Designing a minibinder against DddW

A phenylalanine sits at the end of a stretch of loop in DddW, a dimethylsulfoniopropionate lyase from Rhodobacterales. It follows two glycines and is the only aromatic residue in the site addressed by this 91-residue minibinder.

The target sequence is: MPMTQLNDYVVQQDFAPAAANDNPAGFVVALDDQPIEGGFDPAFGDVTWQTLISRDRTPSNGVVLGVANFPAHGVLHLHRHTPPEFYFGLSGSGTVMLDGQPVEILPGVAVFIPSNTEHGVTAGPEGLAFAYGFGEDAFSDIEYRFSAAQ

The starting binder is: NKFADVEEFQRLLEREVEAARGLSPNPEEVERALERMAEIVRAQPSATRRAMIKSFLYAVRQLQERYADDPVVNRMLQRVIDFLEEEEAKQ

Predicted complex (target, then binder):
């Protein structure tokens, strides 16, 4: 089923009224509809991203989801943040430096990044895209602490 | 591709900012810069144009924060924001 056939919130019109008082409607978002962000802050590096789910953009809580994109050999500089994070490879290849240990990210590979764990990314020669996620309400609630700035 | 288009817009924007720093901008030059930016926006595929306009707005607002203390640059950036918001409203 193409993603564009999933309604933003028409499916969220479940027909269980008592449960619906506390059950926000589901929704659908498409990656190509999202603005590209990043790219101007040298602290981050070459990465850009598109936010898909975050409380400041979607009617949601408890989950942040987005997609990071890297040009060939692009970087996301070493950093840490309090919330745990996961990556899930979508295209291309790269190396995640995870607490001093290089691991490869490829399509279909998941990387779990524990709370306050130093990590960074270097994309391969074809570039890299991966999904990222947090168990947080909003991306803007996450304080990025870059290792070079400390 | 859309990432290259965002990068091109960012480079154009930074070039215009550097040209304007500390100067009283020539109104005709500012208008020509807006026309070039309009061409980039209109070249976007209609299916993604709204998202690309938002991507361009992100870039301009980041620069507006960086140059908040330069009134010449800030006024030029505000003109770009106003143009992009008008284009967004047409989508």
């Amino acid at each position: 089923m193409p993603m564009t056939q999933l309604n933003d919130y028409v499916v969220q019109q479940d027909f269980a009224p008592a449960a619906a008082n506390d059950n926000p409607a589901g929704f659908v978002v498409a990656l190509d509809d999202q603005p590209i962000e990043g790219g101007f802050d040298p602290a981050f590096g070459d990465v850009t991203w598109q936010t898909l789910i975050s409380r400041d953009r979607t009617p949601s809580n408890g989950v942040v989801l987005g997609v990071a994109n890297f040009p060939a050999h692009g970087v996301l500089h070493l950093h840490r943040h309090t919330p745990p994070e996961f990556y899930f490879g979508l295209s291309g290849s790269g190396t995640v430096m995870l607490d001093g240990q290089p691991v490869e990210i490829l399509p279909g590979v998941a990387v779990f990044i524990p709370s306050n764990t130093e990590h960074g990314v270097t994309a391969g020669p074809e570039g890299l895209a991966f999904a990222y996620g947090f168990g947080e309400d909003a991306f803007s609630d996450i304080e990025y602490r870059f290792s070079a700035a400390q | 591709n859309k990432f290259a288009d965002v990068e091109e817009f960012q480079r154009l924007l930074e070039r215009e900012v550097e040209a304007a720093r500390g100067l009283s901008p020539n109104p005709e030059e500012v208008e020509r810069a807006l026309e070039r930016m309009a061409e980039i926006v209109r070249a976007q595929p209609s299916a993604t144009r709204r998202a690309m306009i938002k991507s361009f707005l992100y870039a301009v607002r980041q620069l507006q924060e960086r140059y908040a203390d330069d009134p010449v640059v800030n006024r030029m950036l505000q003109r770009v924001i106003d143009f992009l918001e008008e284009e967004e409203a047409k989508q």

All structures and binding changes here come from computational prediction, not from lab measurement. At the start, helices 1 and 3 of the binder lie against the target, mainly between its D32 and F40. Each round makes one swap in the parent, meaning the best binder so far.

Round 1 tries A59F in helix 3, where the alanine rests against target F40. The swap is flagged as probably indistinguishable from the parent in predicted binding. The new ring also touches F40, so the extra bulk seems to fit without adding much. A59 stays.

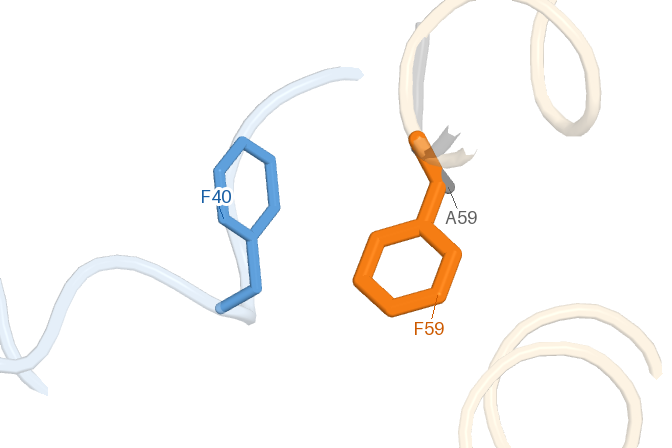
A59F beside target F40, with the old side chain in gray, the new one in orange and the target in blue. In every panel, a dashed line is a polar contact in that particular model; the text goes by what most predictions agree on, which may be fewer bonds.

Round 2, A59Y, puts tyrosine in the same spot by target F40. Versus the parent, this variant is predicted to be the weaker binder. It cannot be placed reliably on the target. Since phenylalanine is tolerated, the hydroxyl is the likely problem, perhaps for lack of room or a hydrogen-bond partner.

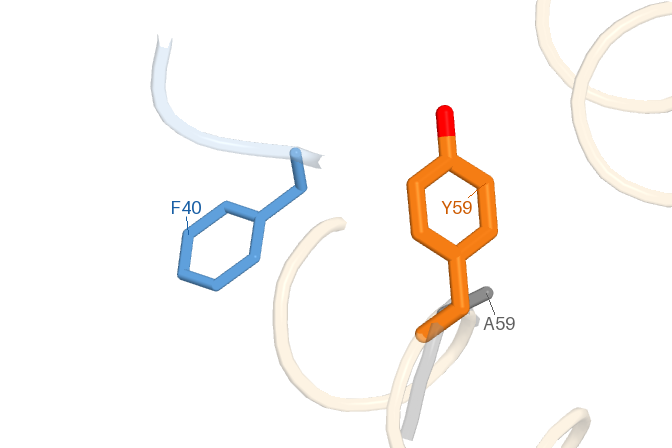
A59Y beside target F40.

Round 3 makes A51D, replacing a helix 3 alanine that touches target D33. The model says this weakens the interface. No trustworthy bound arrangement emerges. Repulsion between the two aspartates is one possible cause, and the larger side chain is another.

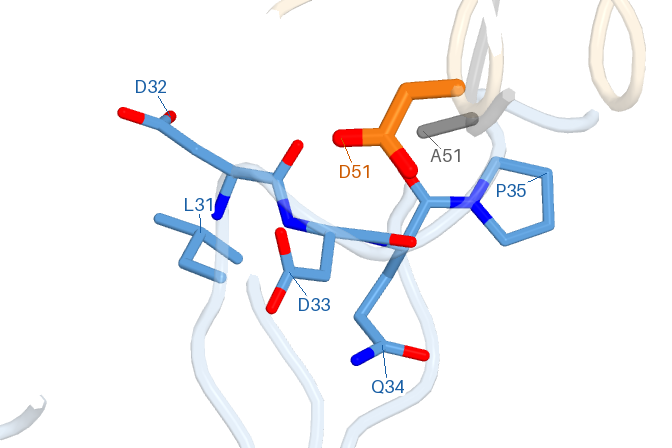
A51D overlaid on the parent's pose, with target L31 through P35.

Round 4 moves to helix 1 with F3K, where the phenylalanine lies against target I36 and N69. Should the binder carry this swap, its affinity is expected to fall. The model becomes unsure how the proteins meet, plausibly because a flexible, charged lysine covers the nonpolar I36 less well than a ring does.

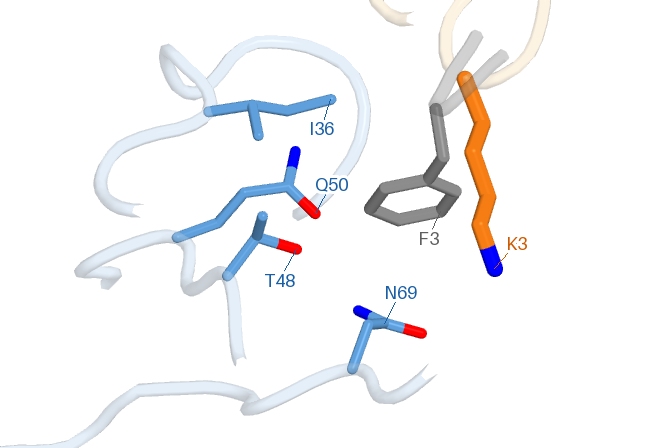
F3K with target I36, T48, Q50 and N69.

Round 5, Y58F, removes the hydroxyl from a helix 3 tyrosine that leans on target E37. Predicted binding comes out about level with the parent's. The phenylalanine still meets E37, suggesting that the ring is enough for this contact. The parent keeps Y58.

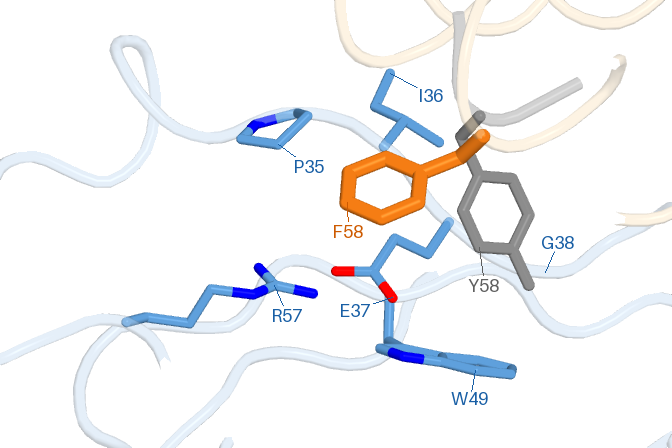
Y58F with target P35 through G38, W49 and R57.

Round 6 returns to the alanine beside target D33 with A51K. Compared with the parent, the variant is modelled as the weaker binder. Its position on the target is uncertain, even though lysine could in principle pair with D33. Both charges do worse here, which points to a need for a small side chain.

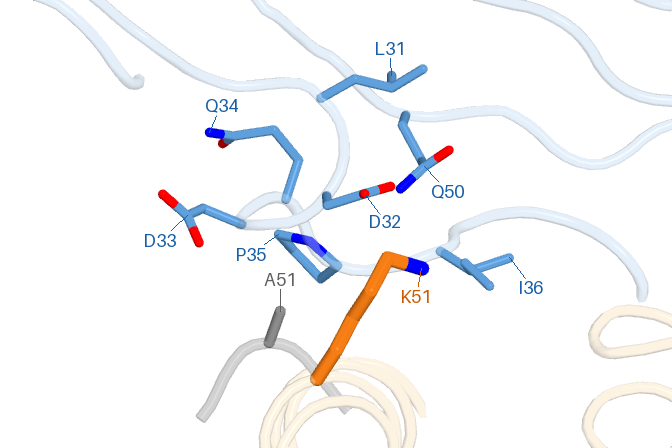
A51K with target L31 through I36 and Q50.

Round 7 tests L13A, shortening a helix 1 leucine that has no consistent contact with the target. The model says the interface is left essentially intact. Alanine makes no lasting contact either, which fits a position outside the binding surface. L13 is retained.

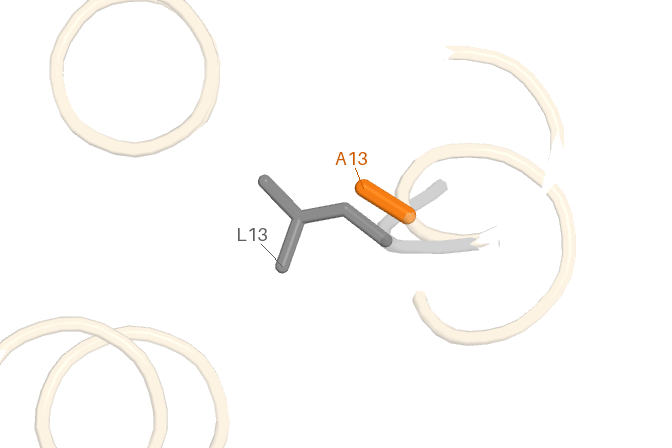
L13A, with no target residue near enough to draw.

Round 8 is K2I. This helix 1 lysine forms a salt bridge with target D32 and lies along I36. With isoleucine there, affinity is predicted to drop. No dependable pose results, and the likely cost is the salt bridge, which a nonpolar side chain cannot make.

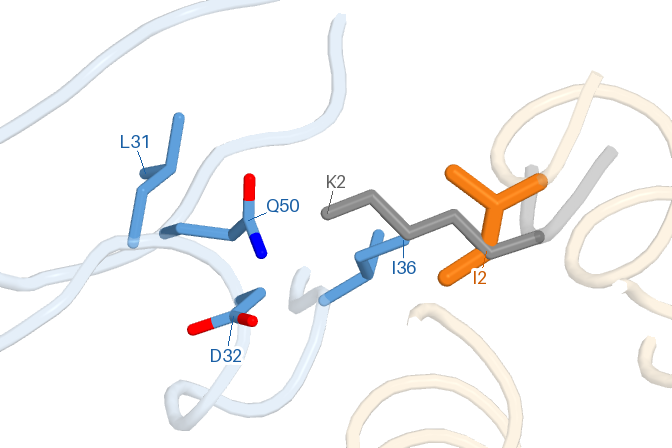
K2I with target L31, D32, I36 and Q50.

Round 9, F3D, revisits the ring that covers target I36 and N69. The prediction flags it as probably looser than the parent. As with lysine, the binder finds no clear placement. Opposite charges share an outcome, so loss of the nonpolar ring is the simplest explanation.

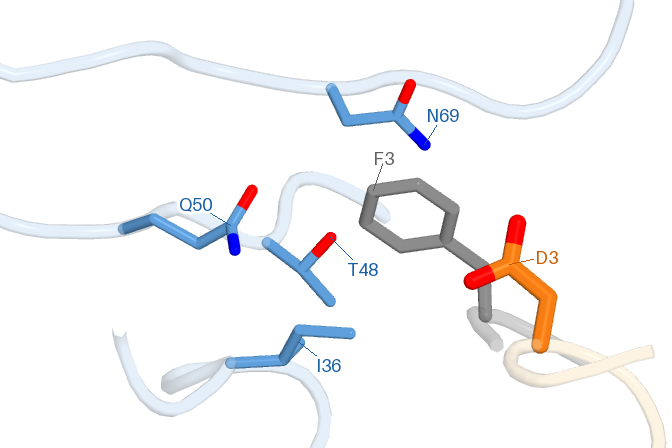
F3D overlaid on the parent's pose, with target I36, T48, Q50 and N69.

Round 10 makes S55L in helix 3. The serine nestles against target P35 and I36 and hydrogen-bonds to the I36 backbone. Against the parent, the variant is expected to bind more weakly. Its pose is unresolved, but leucine has no hydroxyl for that bond and may also crowd the loop.

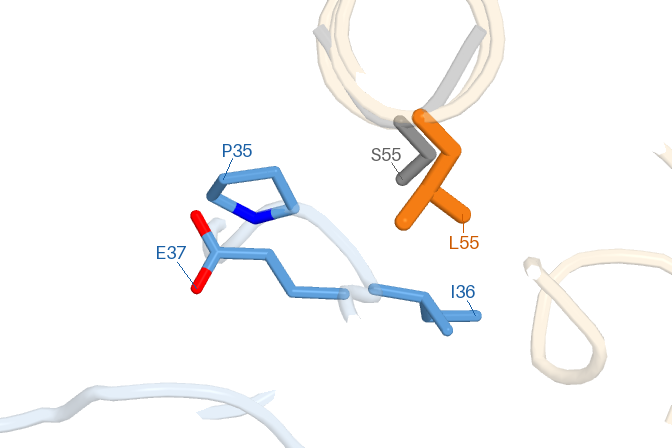
S55L overlaid on the parent's pose, with target P35, I36 and E37.

Round 11 tries L63Y, at a helix 3 leucine touching target F40. The model says this strengthens the interface, and the variant becomes the parent. Y63 keeps the F40 contact, while binder Y58 now reaches F40 and binder E14 no longer does. The gain may come from gathering aromatic rings around the target's phenylalanine.

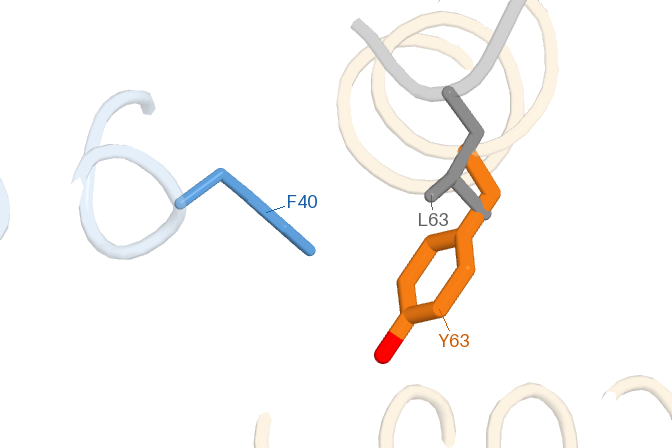
L63Y beside target F40.

Round 12, Q10R, changes a helix 1 glutamine that also touches target F40. Should the binder carry arginine here, its affinity is predicted to rise, so Q10R joins L63Y in the parent. R10 still lies against F40 and adds a hydrogen bond to the backbone of target G39. Its length probably lets it do both at once, and glycines leave their backbone accessible.

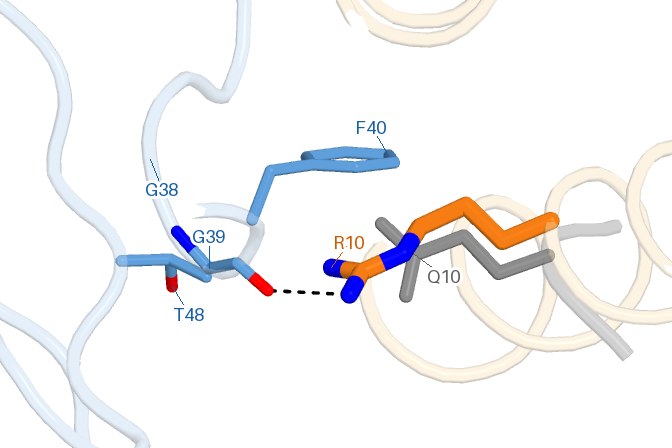
Q10R with target G38, G39, F40 and T48.

Round 13 applies Y63E to the recently added tyrosine on target F40. This is flagged as probably looser than the parent in computed binding. Glutamate still touches F40, but binder Y58 loses its contact there. A charged carboxylate is presumably a poorer neighbor for the ring, and Y63 stays.

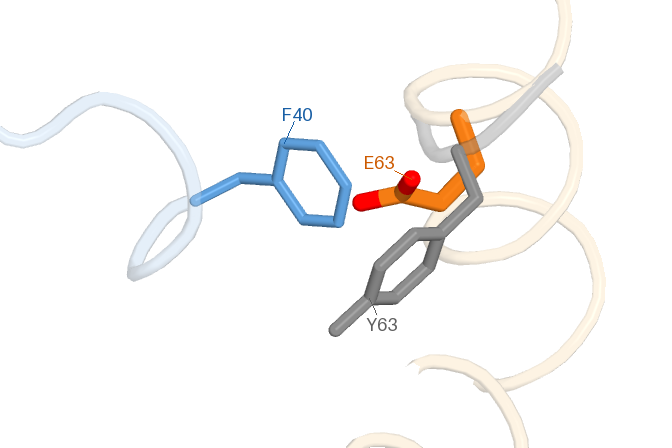
Y63E beside target F40.

Round 14, K2T, again replaces the lysine that pairs with target D32 and touches I36. Versus the parent, this variant is predicted to be a far weaker binder. The model cannot settle on a bound position. Neither polar threonine nor nonpolar isoleucine stands in for lysine, suggesting that its charge and reach matter.

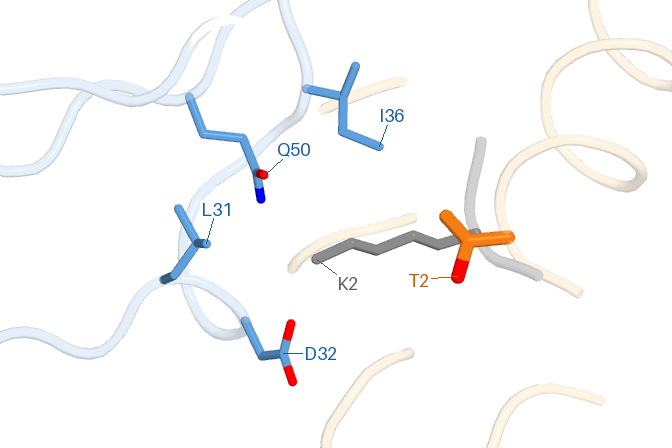
K2T overlaid on the parent's pose, with target L31, D32, I36 and Q50.

Round 15 makes P25E in a binder loop, where the proline has no regular contact with the target. The model says the interface strengthens, and the swap is carried forward. Glutamate makes no regular contact either, so the contacts do not explain this gain.

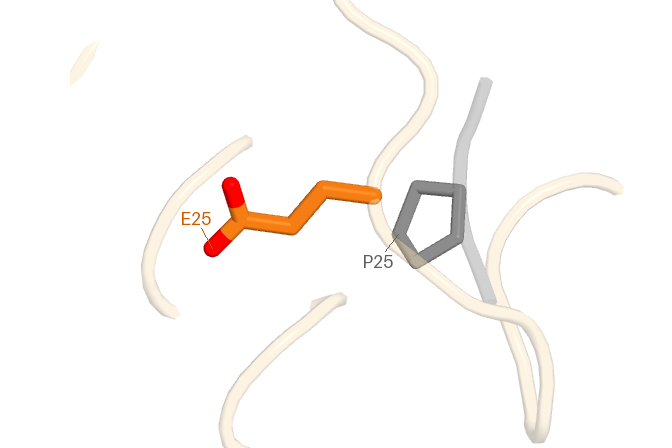
P25E, with no target residue near enough to draw.

Round 16 tests S55M, at the serine that touches target I36 and bonds to its backbone. With methionine there, affinity is expected to fall sharply. No reliable complex is obtained. Methionine is more flexible than leucine, but both are larger than serine and lack its hydroxyl, and either feature could be responsible.

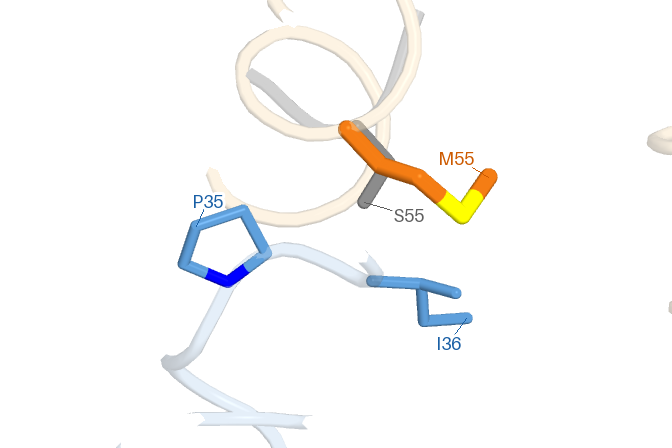
S55M overlaid on the parent's pose, with target P35 and I36.

Round 17 is R10Y. In the current parent, the arginine touches target F40, and its backbone hydrogen bond goes to target G38. The prediction flags the swap as much looser than the parent. Tyrosine keeps the G38 bond and lies against G39 and F40, but binder Y58 and A59 lose touch with F40 while binder R66 comes to rest on it. The rigid ring may disturb the surrounding packing even as it makes reasonable contacts of its own.

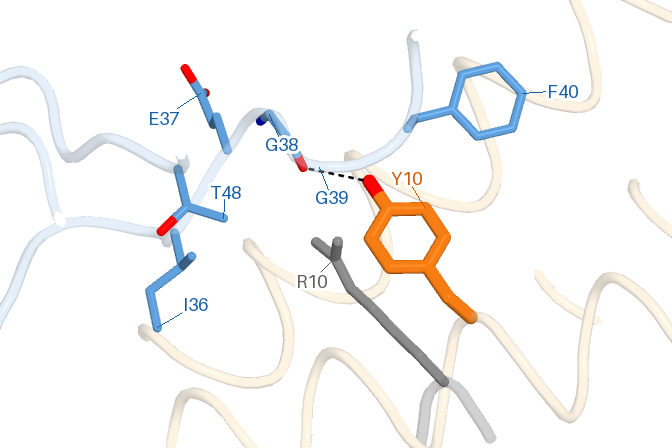
R10Y with target I36 through F40 and T48.

The best design overall is Q10R+P25E+L63Y, which is predicted to bind far better than the start and has a confidently modelled interface.

Its sequence is: NKFADVEEFRRLLEREVEAARGLSENPEEVERALERMAEIVRAQPSATRRAMIKSFLYAVRQYQERYADDPVVNRMLQRVIDFLEEEEAKQ

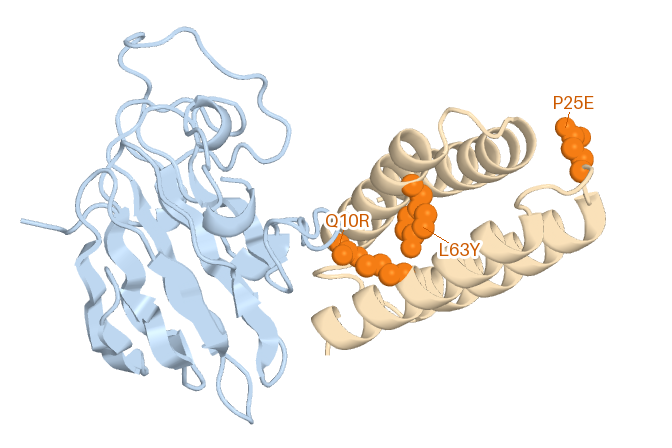
The final complex, with the target in pale blue, the binder in pale orange and the side chains of Q10R+P25E+L63Y as orange spheres.

The predictions favor a binder that holds the target's loop at both I36 and F40. Around target I36, they favor a long, positive side chain at binder position 2 to pair with target D32, a nonpolar ring at 3, a small alanine at 51, and a serine at 55 to bond with the loop's backbone. Around target F40, they favor arginine at binder position 10, reaching the neighboring glycine backbone, and tyrosine at 63, with binder Y58, A59, Q62 and R66 completing the surroundings. Phenylalanine is tolerated at 58 or 59 in the starting design, and glutamate at 25 is preferred to proline for no evident structural reason.

The changes to avoid, by these predictions, are removing the charge at binder position 2, putting charged residues at 3 or 51, enlarging 55, placing tyrosine at 10 or 59, and trading the ring at 63 for an acid.